# Mutating an antibody Fv against a bacterial NAD-binding domain protein

The starting design is an antibody Fv that sits with loops from both chains across the helices, strands and loops of its target, a bacterial D-isomer specific 2-hydroxyacid dehydrogenase NAD-binding domain-containing protein. All structures and outcomes described here come from computational prediction of the interface, and none is measured.

Target sequence: MYINKDIDYIKYLKDKEIVIFGAGHIGKKGYARLKGFGYCVIAFCDNDEKKQEQVLFGLKIISVEELKKLNNDQIVIILCSNYEREIRYQLYDQNIYNFISISQIDFGGGKNITMNNILHFSRNWVSLEER

Starting design: VH: EVQLVESGGGLVKPGGSLKLSCAASGFTFRGSAISWVRQTPEKRLEWVAMIITIVDTTYYPDSVKGRFTISRDNAKNTLYLQMSSLRSEDTAMYYCARVGQASGGTYWGQGTLVTVSA VL: DIQMTQSPASQSASLGESVTITCLASQTIGKALAWYQQKPGKSPQLLIYAAALLDDGVPSRFSGSGSGTKFSFKISSLQAEDFVSYYCQQSVNWVSTFGGGTKLEIK

The two are predicted to dock like this:
Amino acid sequence: MYINKDIDYIKYLKDKEIVIFGAGHIGKKGYARLKGFGYCVIAFCDNDEKKQEQVLFGLKIISVEELKKLNNDQIVIILCSNYEREIRYQLYDQNIYNFISISQIDFGGGKNITMNNILHFSRNWVSLEER
Amino acid sequence: EVQLVESGGGLVKPGGSLKLSCAASGFTFRGSAISWVRQTPEKRLEWVAMIITIVDTTYYPDSVKGRFTISRDNAKNTLYLQMSSLRSEDTAMYYCARVGQASGGTYWGQGTLVTVSA
Amino acid sequence: DIQMTQSPASQSASLGESVTITCLASQTIGKALAWYQQKPGKSPQLLIYAAALLDDGVPSRFSGSGSGTKFSFKISSLQAEDFVSYYCQQSVNWVSTFGGGTKLEIK
Repeated sequence: MYINKDIDYIKYLKDKEIVIFGAGHIGKKGYARLKGFGYCVIAFCDNDEKKQEQVLFGLKIISVEELKKLNNDQIVIILCSNYEREIRYQLYDQNIYNFISISQIDFGGGKNITMNNILHFSRNWVSLEER
Repeated sequence: EVQLVESGGGLVKPGGSLKLSCAASGFTFRGSAISWVRQTPEKRLEWVAMIITIVDTTYYPDSVKGRFTISRDNAKNTLYLQMSSLRSEDTAMYYCARVGQASGGTYWGQGTLVTVSA
Repeated sequence: DIQMTQSPASQSASLGESVTITCLASQTIGKALAWYQQKPGKSPQLLIYAAALLDDGVPSRFSGSGSGTKFSFKISSLQAEDFVSYYCQQSVNWVSTFGGGTKLEIK
């Protein structure tokens, strides 16, 4: 986590459509946190083909192939998984860069977040996270 | 710029049907969450339908469930509201709205008037 | 459905005064509440989202507070253009419900 580079992701997400990557326990928890602020999710994404046959909170669980077709400049993918590093590399290999970790979002716990270079963030997302 | 333009309103008798359209531009329609919201003559605001355009997930309040159907044509960037079994209490200005997260970044059209009267 | 009870239904005030409008939710909605302004003949315009966050370009005389079931909206130093209608909206899910509205009239 870049403690000295704060982004107010709650404000950043206000005009975005949200996809959660990870339909397991962490994904359900991330959904509940977003819901508490009135933030809605349009779909879940998960690599597990068995989960892709299911509905979670009334939402479709889509594959990465479907995510790539859906993806655009109004979407933010929120990573909610114990396999976050592997998912980052998977998305990078698919030329998908508009993702953030659920751990980067301050839901109000005393952390200070500032909006800094938010328009650049999507192009350099993966490189910043790997440092 | 984001634009939402509603059409198809008019005068209809009770029990009748009407189909509203909403032409959207200035944002990526596919994958968006879009609603129909109405304002009654008493100025009350009521949502009446919601769709997530990529996955066809729809939601309705009990007051219109079974009578109203929201749909879309992603190729035309157009949202529809098919209304049937219309009642006098359905008289309202009908707005198409792209509602942002916690209403942040919300865009409303100008509305189209539906009047249900004998 | 989550019911939103907004009060008062109407309020008179003078320029430069402050007013407070409240909304009560029938069950907890966390911070998933928005406040709208509606001028005559116009569609609603967002002022506050997530209970307390000002939308871009909204003057700082508008503020919101609350969480759970009780929420407040305040206008400080009322200006002439503020004497219009206001609505709260819960946004916990895709299913939104609105308060009954408050008409603010100049005294």

Numbering runs sequentially along each chain rather than by an antibody scheme. Binder residues are labelled heavy or light, and all others belong to the target.

In CDR-H3, heavy Arg98 pairs with Glu17, heavy Gln101 hydrogen-bonds to the backbone of Lys14, Lys16 and Cys40, and heavy Ala102 lies against Gly38 and Tyr39. CDR-H1 reaches Asn72 and Gln74, while CDR-H2 rests on Ile42, Lys60 and Leu70. Light Asp55 and light Asp56 form salt bridges with Lys14, and CDR-L1 and CDR-L3 meet the stretch from Lys35 to Ile42.

## 1. Heavy R98E

Carrying heavy R98E, the binder is predicted to bind far worse than the starting design. Heavy Arg98, in CDR-H3, forms a salt bridge with Glu17 and a hydrogen bond to the Asp15 backbone. The variant cannot be placed reliably on the target, so its contacts are unknown. A likely explanation is that glutamate removes the positive partner of Glu17 and brings a repelling charge into an acidic site. The starting design remains the current lead.

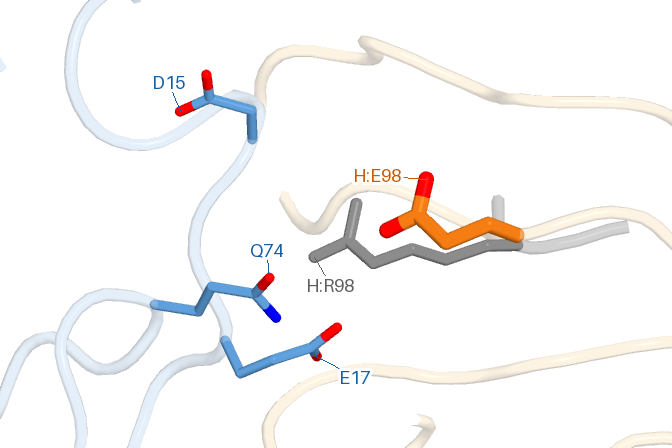
Heavy R98E, laid onto the earlier design's pose near Asp15, Glu17 and Gln74, with the old side chain gray, the new one orange and target residues blue. Dashes in these pictures mark polar contacts in a single prediction; a bond that most other predictions lack is treated as absent in the text.

## 2. Heavy V55S

If we introduce heavy V55S, the prediction is tighter binding. This CDR-H2 position lies against Lys60 as either valine or serine. Nearby, heavy Thr57 gains a hydrogen bond to the Gly58 backbone, while light Trp94 loses contact with Ile42. A small polar side chain may let the loop settle more closely against the target's backbone. The variant becomes the current lead.

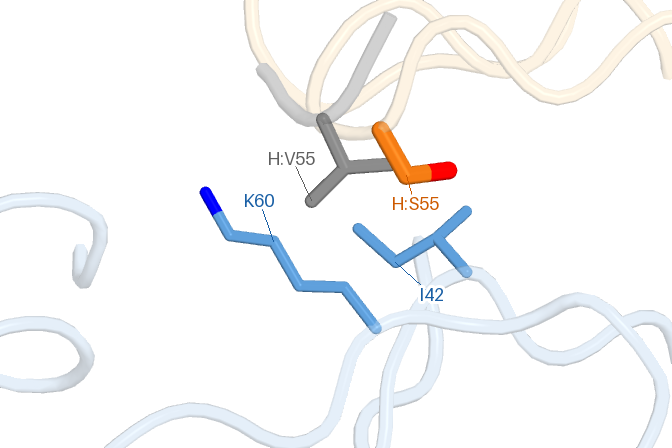
Heavy V55S beside target Ile42 and Lys60.

## 3. Light L53Y

Light L53Y seems to enhance predicted affinity. In CDR-L2, light Leu53 rests on Ile10 and Lys11 of a target helix. Tyrosine keeps the Ile10 contact and, in place of Lys11, reaches Asp8, which it both touches and hydrogen-bonds. A ring with a polar tip plausibly suits this mixed surface, although the hydrogen bond need not be the source of the gain. The mutation is carried forward.

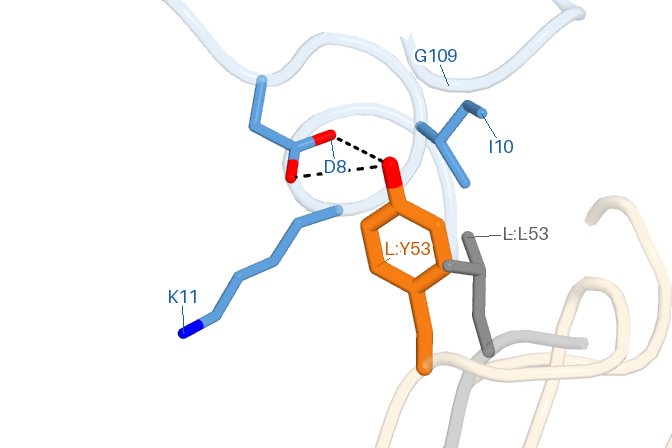
Light L53Y with target Asp8, Ile10, Lys11 and Gly109.

## 4. Heavy G104D

Carrying heavy G104D, the binder is expected to attach about as firmly as the current lead. Neither glycine nor aspartate at this CDR-H3 position contacts the target consistently, so the new charge has no evident partner. Heavy Gln101 loses its Leu13 contact and Lys16 hydrogen bond, and heavy Ala102 its Gly38 hydrogen bond, while light Asn93 picks up Phe121. The mutation is not retained.

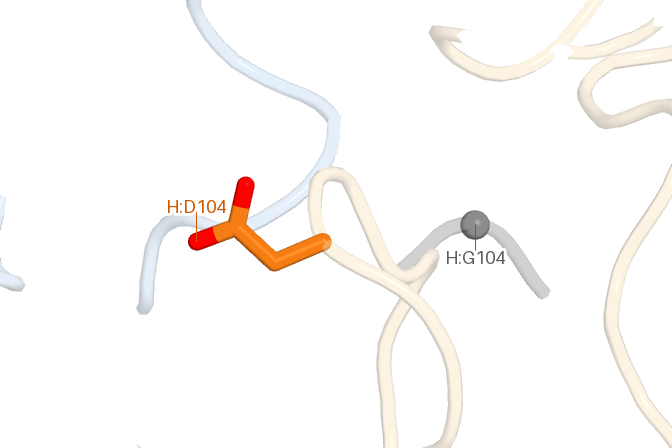
Heavy G104D, with the old binder laid onto the new pose and no target residue close enough to draw.

## 5. Heavy S55L

With heavy S55L, the binder is modelled to bind worse than the current lead. Leucine keeps the serine's contact with Lys60 and adds Ala43, but the binder shifts on the target. Light Trp94 now touches Ile42 and hydrogen-bonds to the Val41 backbone. These extra contacts bring no net benefit, which suggests that a larger hydrophobic side chain pushes CDR-H2 out of a better position. Serine stays.

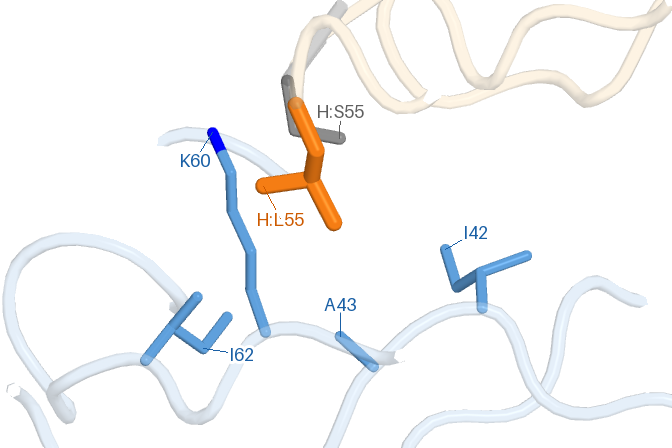
Heavy S55L near target Ile42, Ala43, Lys60 and Ile62, with the old binder laid onto the new pose.

## 6. Light V92Y

If we introduce light V92Y, we see tighter computed binding. In the current lead, light Val92 of CDR-L3 only grazes Lys35, Gly36 and Gly38, whereas tyrosine lies against Lys35 and Gly36. Glycine leaves the helix backbone exposed, and a flat ring probably covers it better than a short branched side chain.

Heavy Tyr59 also gains a hydrogen bond to the Gly58 backbone. Heavy Gln101 gives up its Leu13 contact and Lys16 hydrogen bond, and heavy Ala102 loses Tyr39. The variant becomes the current lead.

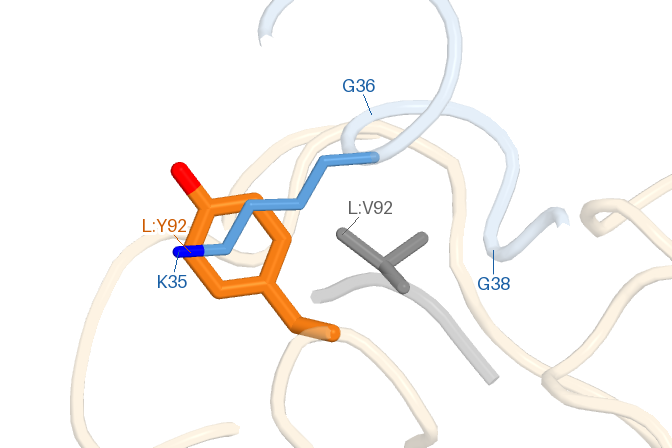
Light V92Y beside target Lys35, Gly36 and Gly38.

## 7. Heavy I54P

Heavy I54P seems to leave predicted affinity intact. Proline preserves this CDR-H2 position's contact with Leu70 and adds Ala43. The backbone of heavy Ala33 gains a hydrogen bond to Glu17 and heavy Ala102 regains Tyr39, but heavy Ser55 leaves Lys60 and heavy Tyr59 loses its Gly58 bond. The gains and losses may cancel, and isoleucine is kept.

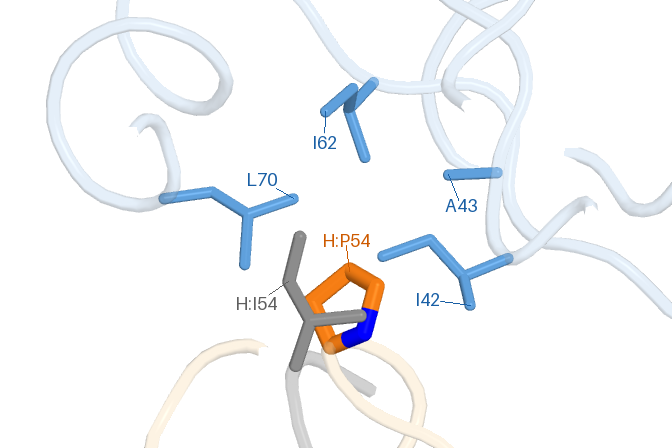
Heavy I54P among target Ile42, Ala43, Ile62 and Leu70.

## 8. Heavy F27Y

Carrying heavy F27Y, the binder is predicted to attach with roughly equal firmness. Heavy Phe27 in CDR-H1 just brushes Gln74, and tyrosine makes fuller contact with it. The added hydroxyl finds no hydrogen-bond partner on the target, however, and the bond from heavy Tyr59 to Gly58 is lost. The current lead is unchanged.

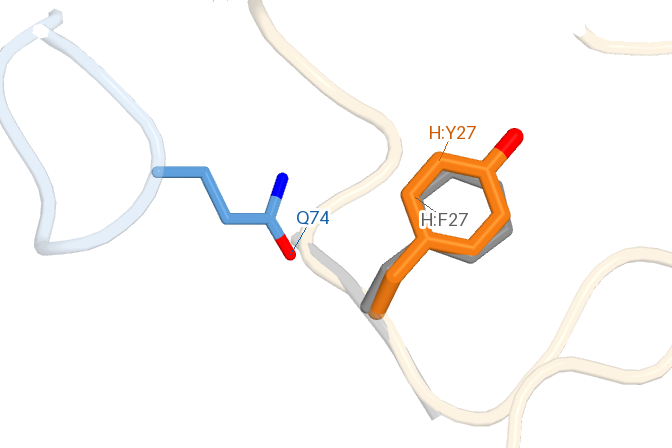
Heavy F27Y next to target Gln74.

## 9. Heavy F27L + heavy T28V + heavy S55L + light Y92H

With heavy F27L + heavy T28V + heavy S55L + light Y92H, the binder is expected to bind far worse than the current lead. Heavy Leu27 is as marginal against Gln74 as the phenylalanine was. Heavy Val28 keeps the backbone hydrogen bond to Gln74 but loses the threonine's contact with Asn72, and heavy Leu55 still touches Lys60. Light His92 hydrogen-bonds to Lys35 through its backbone but no longer covers Lys35 and Gly36. Light Trp94 gains Leu59.

Heavy S55L is unfavorable alone and probably contributes, but the large loss cannot be apportioned among the mutations. None is retained.

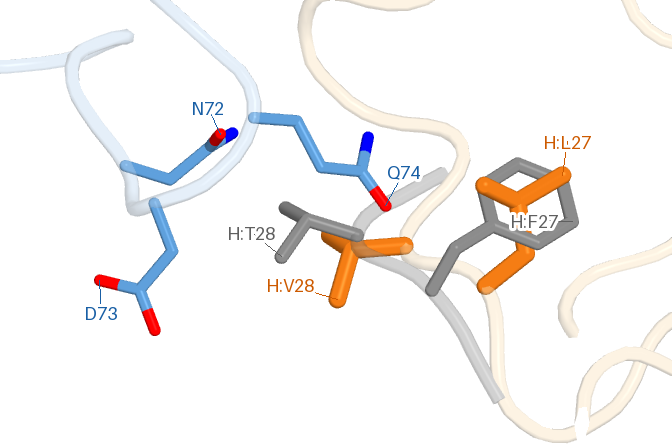
Heavy T28V + heavy F27L near target Asn72, Asp73 and Gln74.

## 10. Light K31T

If we introduce light K31T, the model gives looser binding. Both residues at this CDR-L1 position make a backbone-to-backbone hydrogen bond with Gly36, but only lysine lies against Phe37. Threonine is probably too short to replace the hydrocarbon portion of lysine on that ring. Heavy Gln101 recovers contacts with Leu13 and Ile18 and its Lys16 hydrogen bond, apparently without compensating. Lysine is kept.

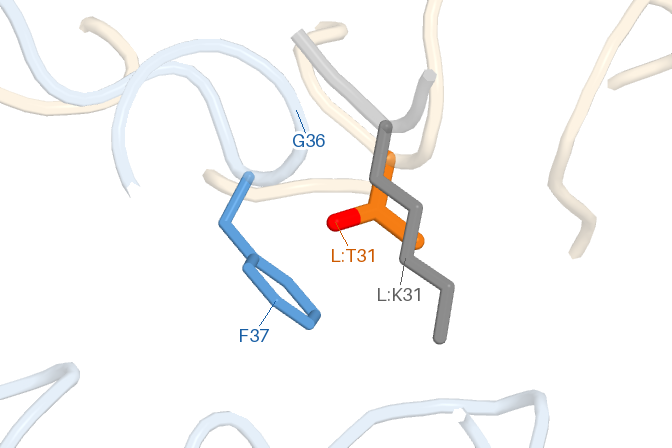
Light K31T beside target Gly36 and Phe37.

## 11. Heavy I54S

Heavy I54S appears to leave computed affinity about the same. Serine gives up the isoleucine's contact with Leu70 and only skims Lys60. Its neighbors may make up the difference: heavy Arg30 hydrogen-bonds to the Leu70 backbone, the heavy Ala33 backbone bonds to Glu17, and heavy Thr53 meets Ile42. Together with the proline variant, this suggests a tolerant position. The current lead stands.

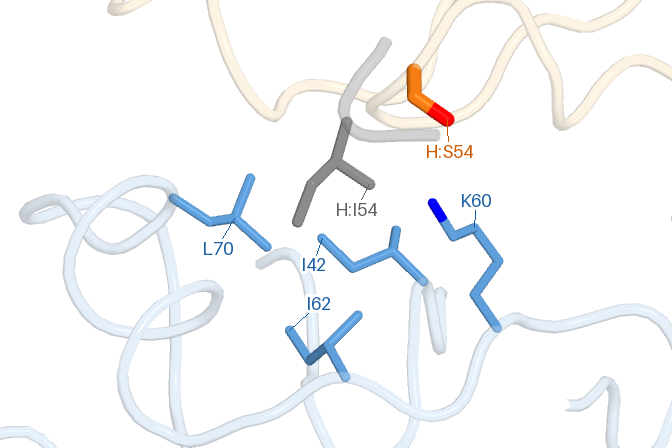
Heavy I54S with target Ile42, Lys60, Ile62 and Leu70.

## 12. Heavy G31V + heavy A33V + heavy T53G + heavy A102L

Carrying heavy G31V + heavy A33V + heavy T53G + heavy A102L, the binder is predicted to attach more firmly. In CDR-H1, heavy Val31 packs against Glu17, Gln74 and Ile75, where glycine made only glancing contacts. In CDR-H3, heavy Leu102 covers Phe37, Gly38 and Tyr39, a patch that alanine scarcely reached. Heavy Val33 remains marginal near Glu17, Cys40 and Ile42, and heavy Gly53 grazes Ile42 where threonine had no stable contact.

Heavy Thr28 and heavy Ser32 gain hydrogen bonds to Gln74, and heavy Ile54 reaches Ile42. Heavy Tyr59 loses its Gly58 bond, and light Lys31 releases both Gly36 and Phe37. Better filling of the interface by valine and leucine is a plausible explanation, but no mutation is tested alone. All four enter the current lead.

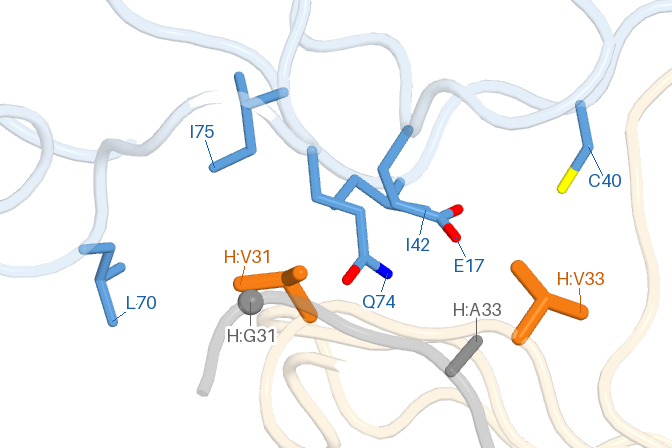
Heavy G31V + heavy A33V with target Glu17, Cys40, Ile42, Leu70, Gln74 and Ile75.

## 13. Light D56E

With light D56E, the binder is modelled to bind much like the current lead. Light Asp56 in CDR-L2 forms a salt bridge with Lys14, whereas the longer glutamate holds no lasting contact. The bridge may be dispensable because neighboring light Asp55 also pairs with Lys14. Aspartate is retained.

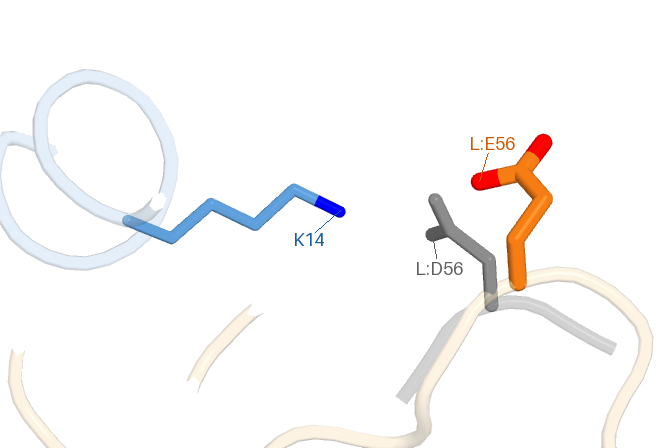
Light D56E near target Lys14.

## 14. Heavy R30S

If we introduce heavy R30S, predicted binding holds steady. Heavy Arg30 in CDR-H1 leans on Leu70, and serine makes no consistent contact. The heavy Ile54 backbone gains a hydrogen bond to Lys60, while light Trp94 loses Cys40. The arginine's contact seems either minor or readily offset, and the current lead is unchanged.

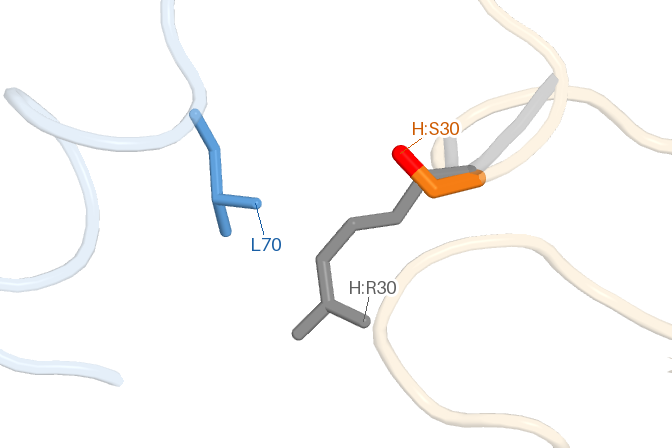
Heavy R30S near target Leu70.

## 15. Light Y53I

Light Y53I seems to preserve predicted affinity. In the current lead, light Tyr53 rests on Ile10 and Lys11 and no longer bonds to Asp8. Isoleucine covers the same pair, and light Ala50 gains contact with Ile10. An aromatic ring and hydroxyl therefore appear unnecessary here, although the contacts do not explain why isoleucine matches tyrosine when leucine earlier fell short. Tyrosine stays.

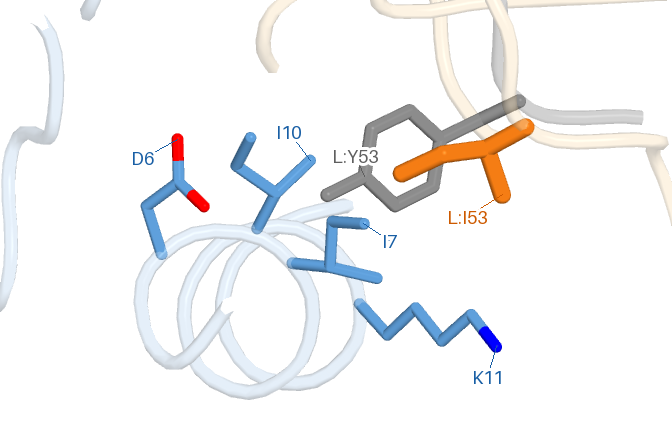
Light Y53I with target Asp6, Ile7, Ile10 and Lys11.

## 16. Heavy V31A + heavy G53P + heavy S55V + light Y53L

Carrying heavy V31A + heavy G53P + heavy S55V + light Y53L, the binder is expected to attach less firmly. Heavy Ala31 gives up the valine's packing on Glu17, Gln74 and Ile75 for faint contacts. Heavy Pro53 meets Ile42 more fully than glycine, and light Leu53 keeps Ile10 and Lys11. Heavy Val55 still touches Leu59 and Lys60, but lacks the hydrogen bonds that serine makes in the current lead to the Ile42 and Lys60 backbone.

Heavy Ile54 trades Ala43 for Lys60, heavy Arg30 loses Leu70, and heavy Ile52 loses Ile42. Two of the mutations undo earlier individual gains, which fits the decline without identifying its cause. The variant is set aside.

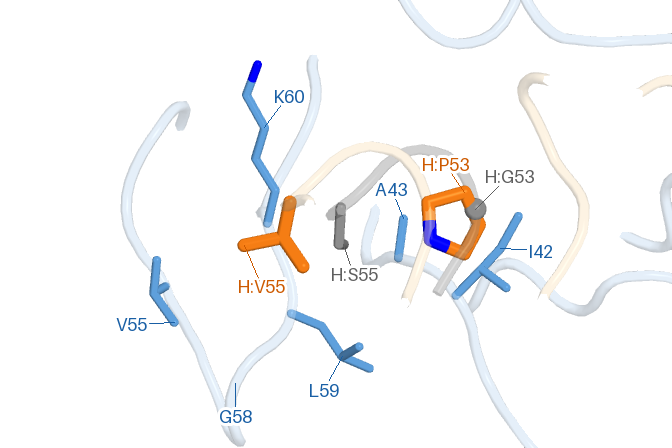
Heavy S55V + heavy G53P with target Ile42, Ala43, Val55, Gly58, Leu59 and Lys60.

## The final design and what the target favors

The best design is variant 12, which carries heavy G31V + A33V + T53G + V55S + A102L and light L53Y + V92Y. It is predicted to bind far better than the starting design, and its interface is modelled with confidence.

Final design: VH: EVQLVESGGGLVKPGGSLKLSCAASGFTFRVSVISWVRQTPEKRLEWVAMIIGISDTTYYPDSVKGRFTISRDNAKNTLYLQMSSLRSEDTAMYYCARVGQLSGGTYWGQGTLVTVSA VL: DIQMTQSPASQSASLGESVTITCLASQTIGKALAWYQQKPGKSPQLLIYAAAYLDDGVPSRFSGSGSGTKFSFKISSLQAEDFVSYYCQQSYNWVSTFGGGTKLEIK

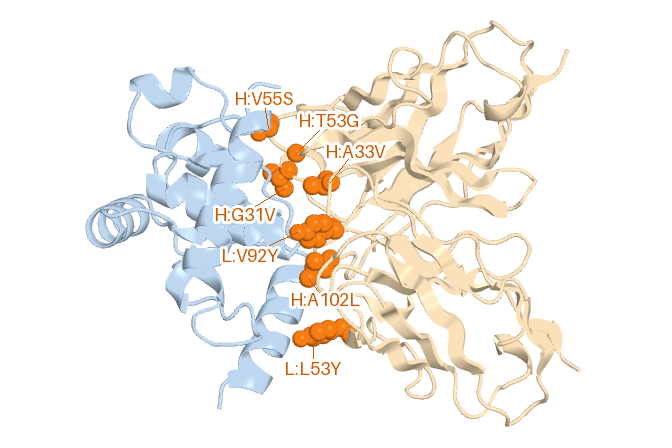
The final complex, with the target pale blue, the binder pale orange and the side chains that differ from the start shown as orange spheres.

The predictions favor a positive side chain at heavy 98, facing Glu17 and the Asp15 backbone. Beside it, heavy Gln101 hydrogen-bonds to the target backbone throughout the confidently placed designs, though it is never mutated. Heavy 55 favors a small hydroxyl side chain that can reach the backbone of Ile42 and Lys60. Light 92 favors tyrosine over valine, with the final tyrosine lying on Gly36 and bonding to its backbone. Light 53 favors tyrosine or isoleucine against Ile10 and Lys11.

Hydrophobic bulk at heavy 31, toward Ile75, and at heavy 102, over Phe37 to Tyr39, is supported only as part of a combined change. The same holds for the hydrogen bonds from heavy Thr28 and heavy Ser32 to Gln74. Heavy 27, 30, 54 and 104 and light 56 tolerate the single substitutions tried.

The predictions chiefly argue against an acidic residue at heavy 98, valine or leucine at heavy 55, and shortening light Lys31 while it is the residue covering Phe37.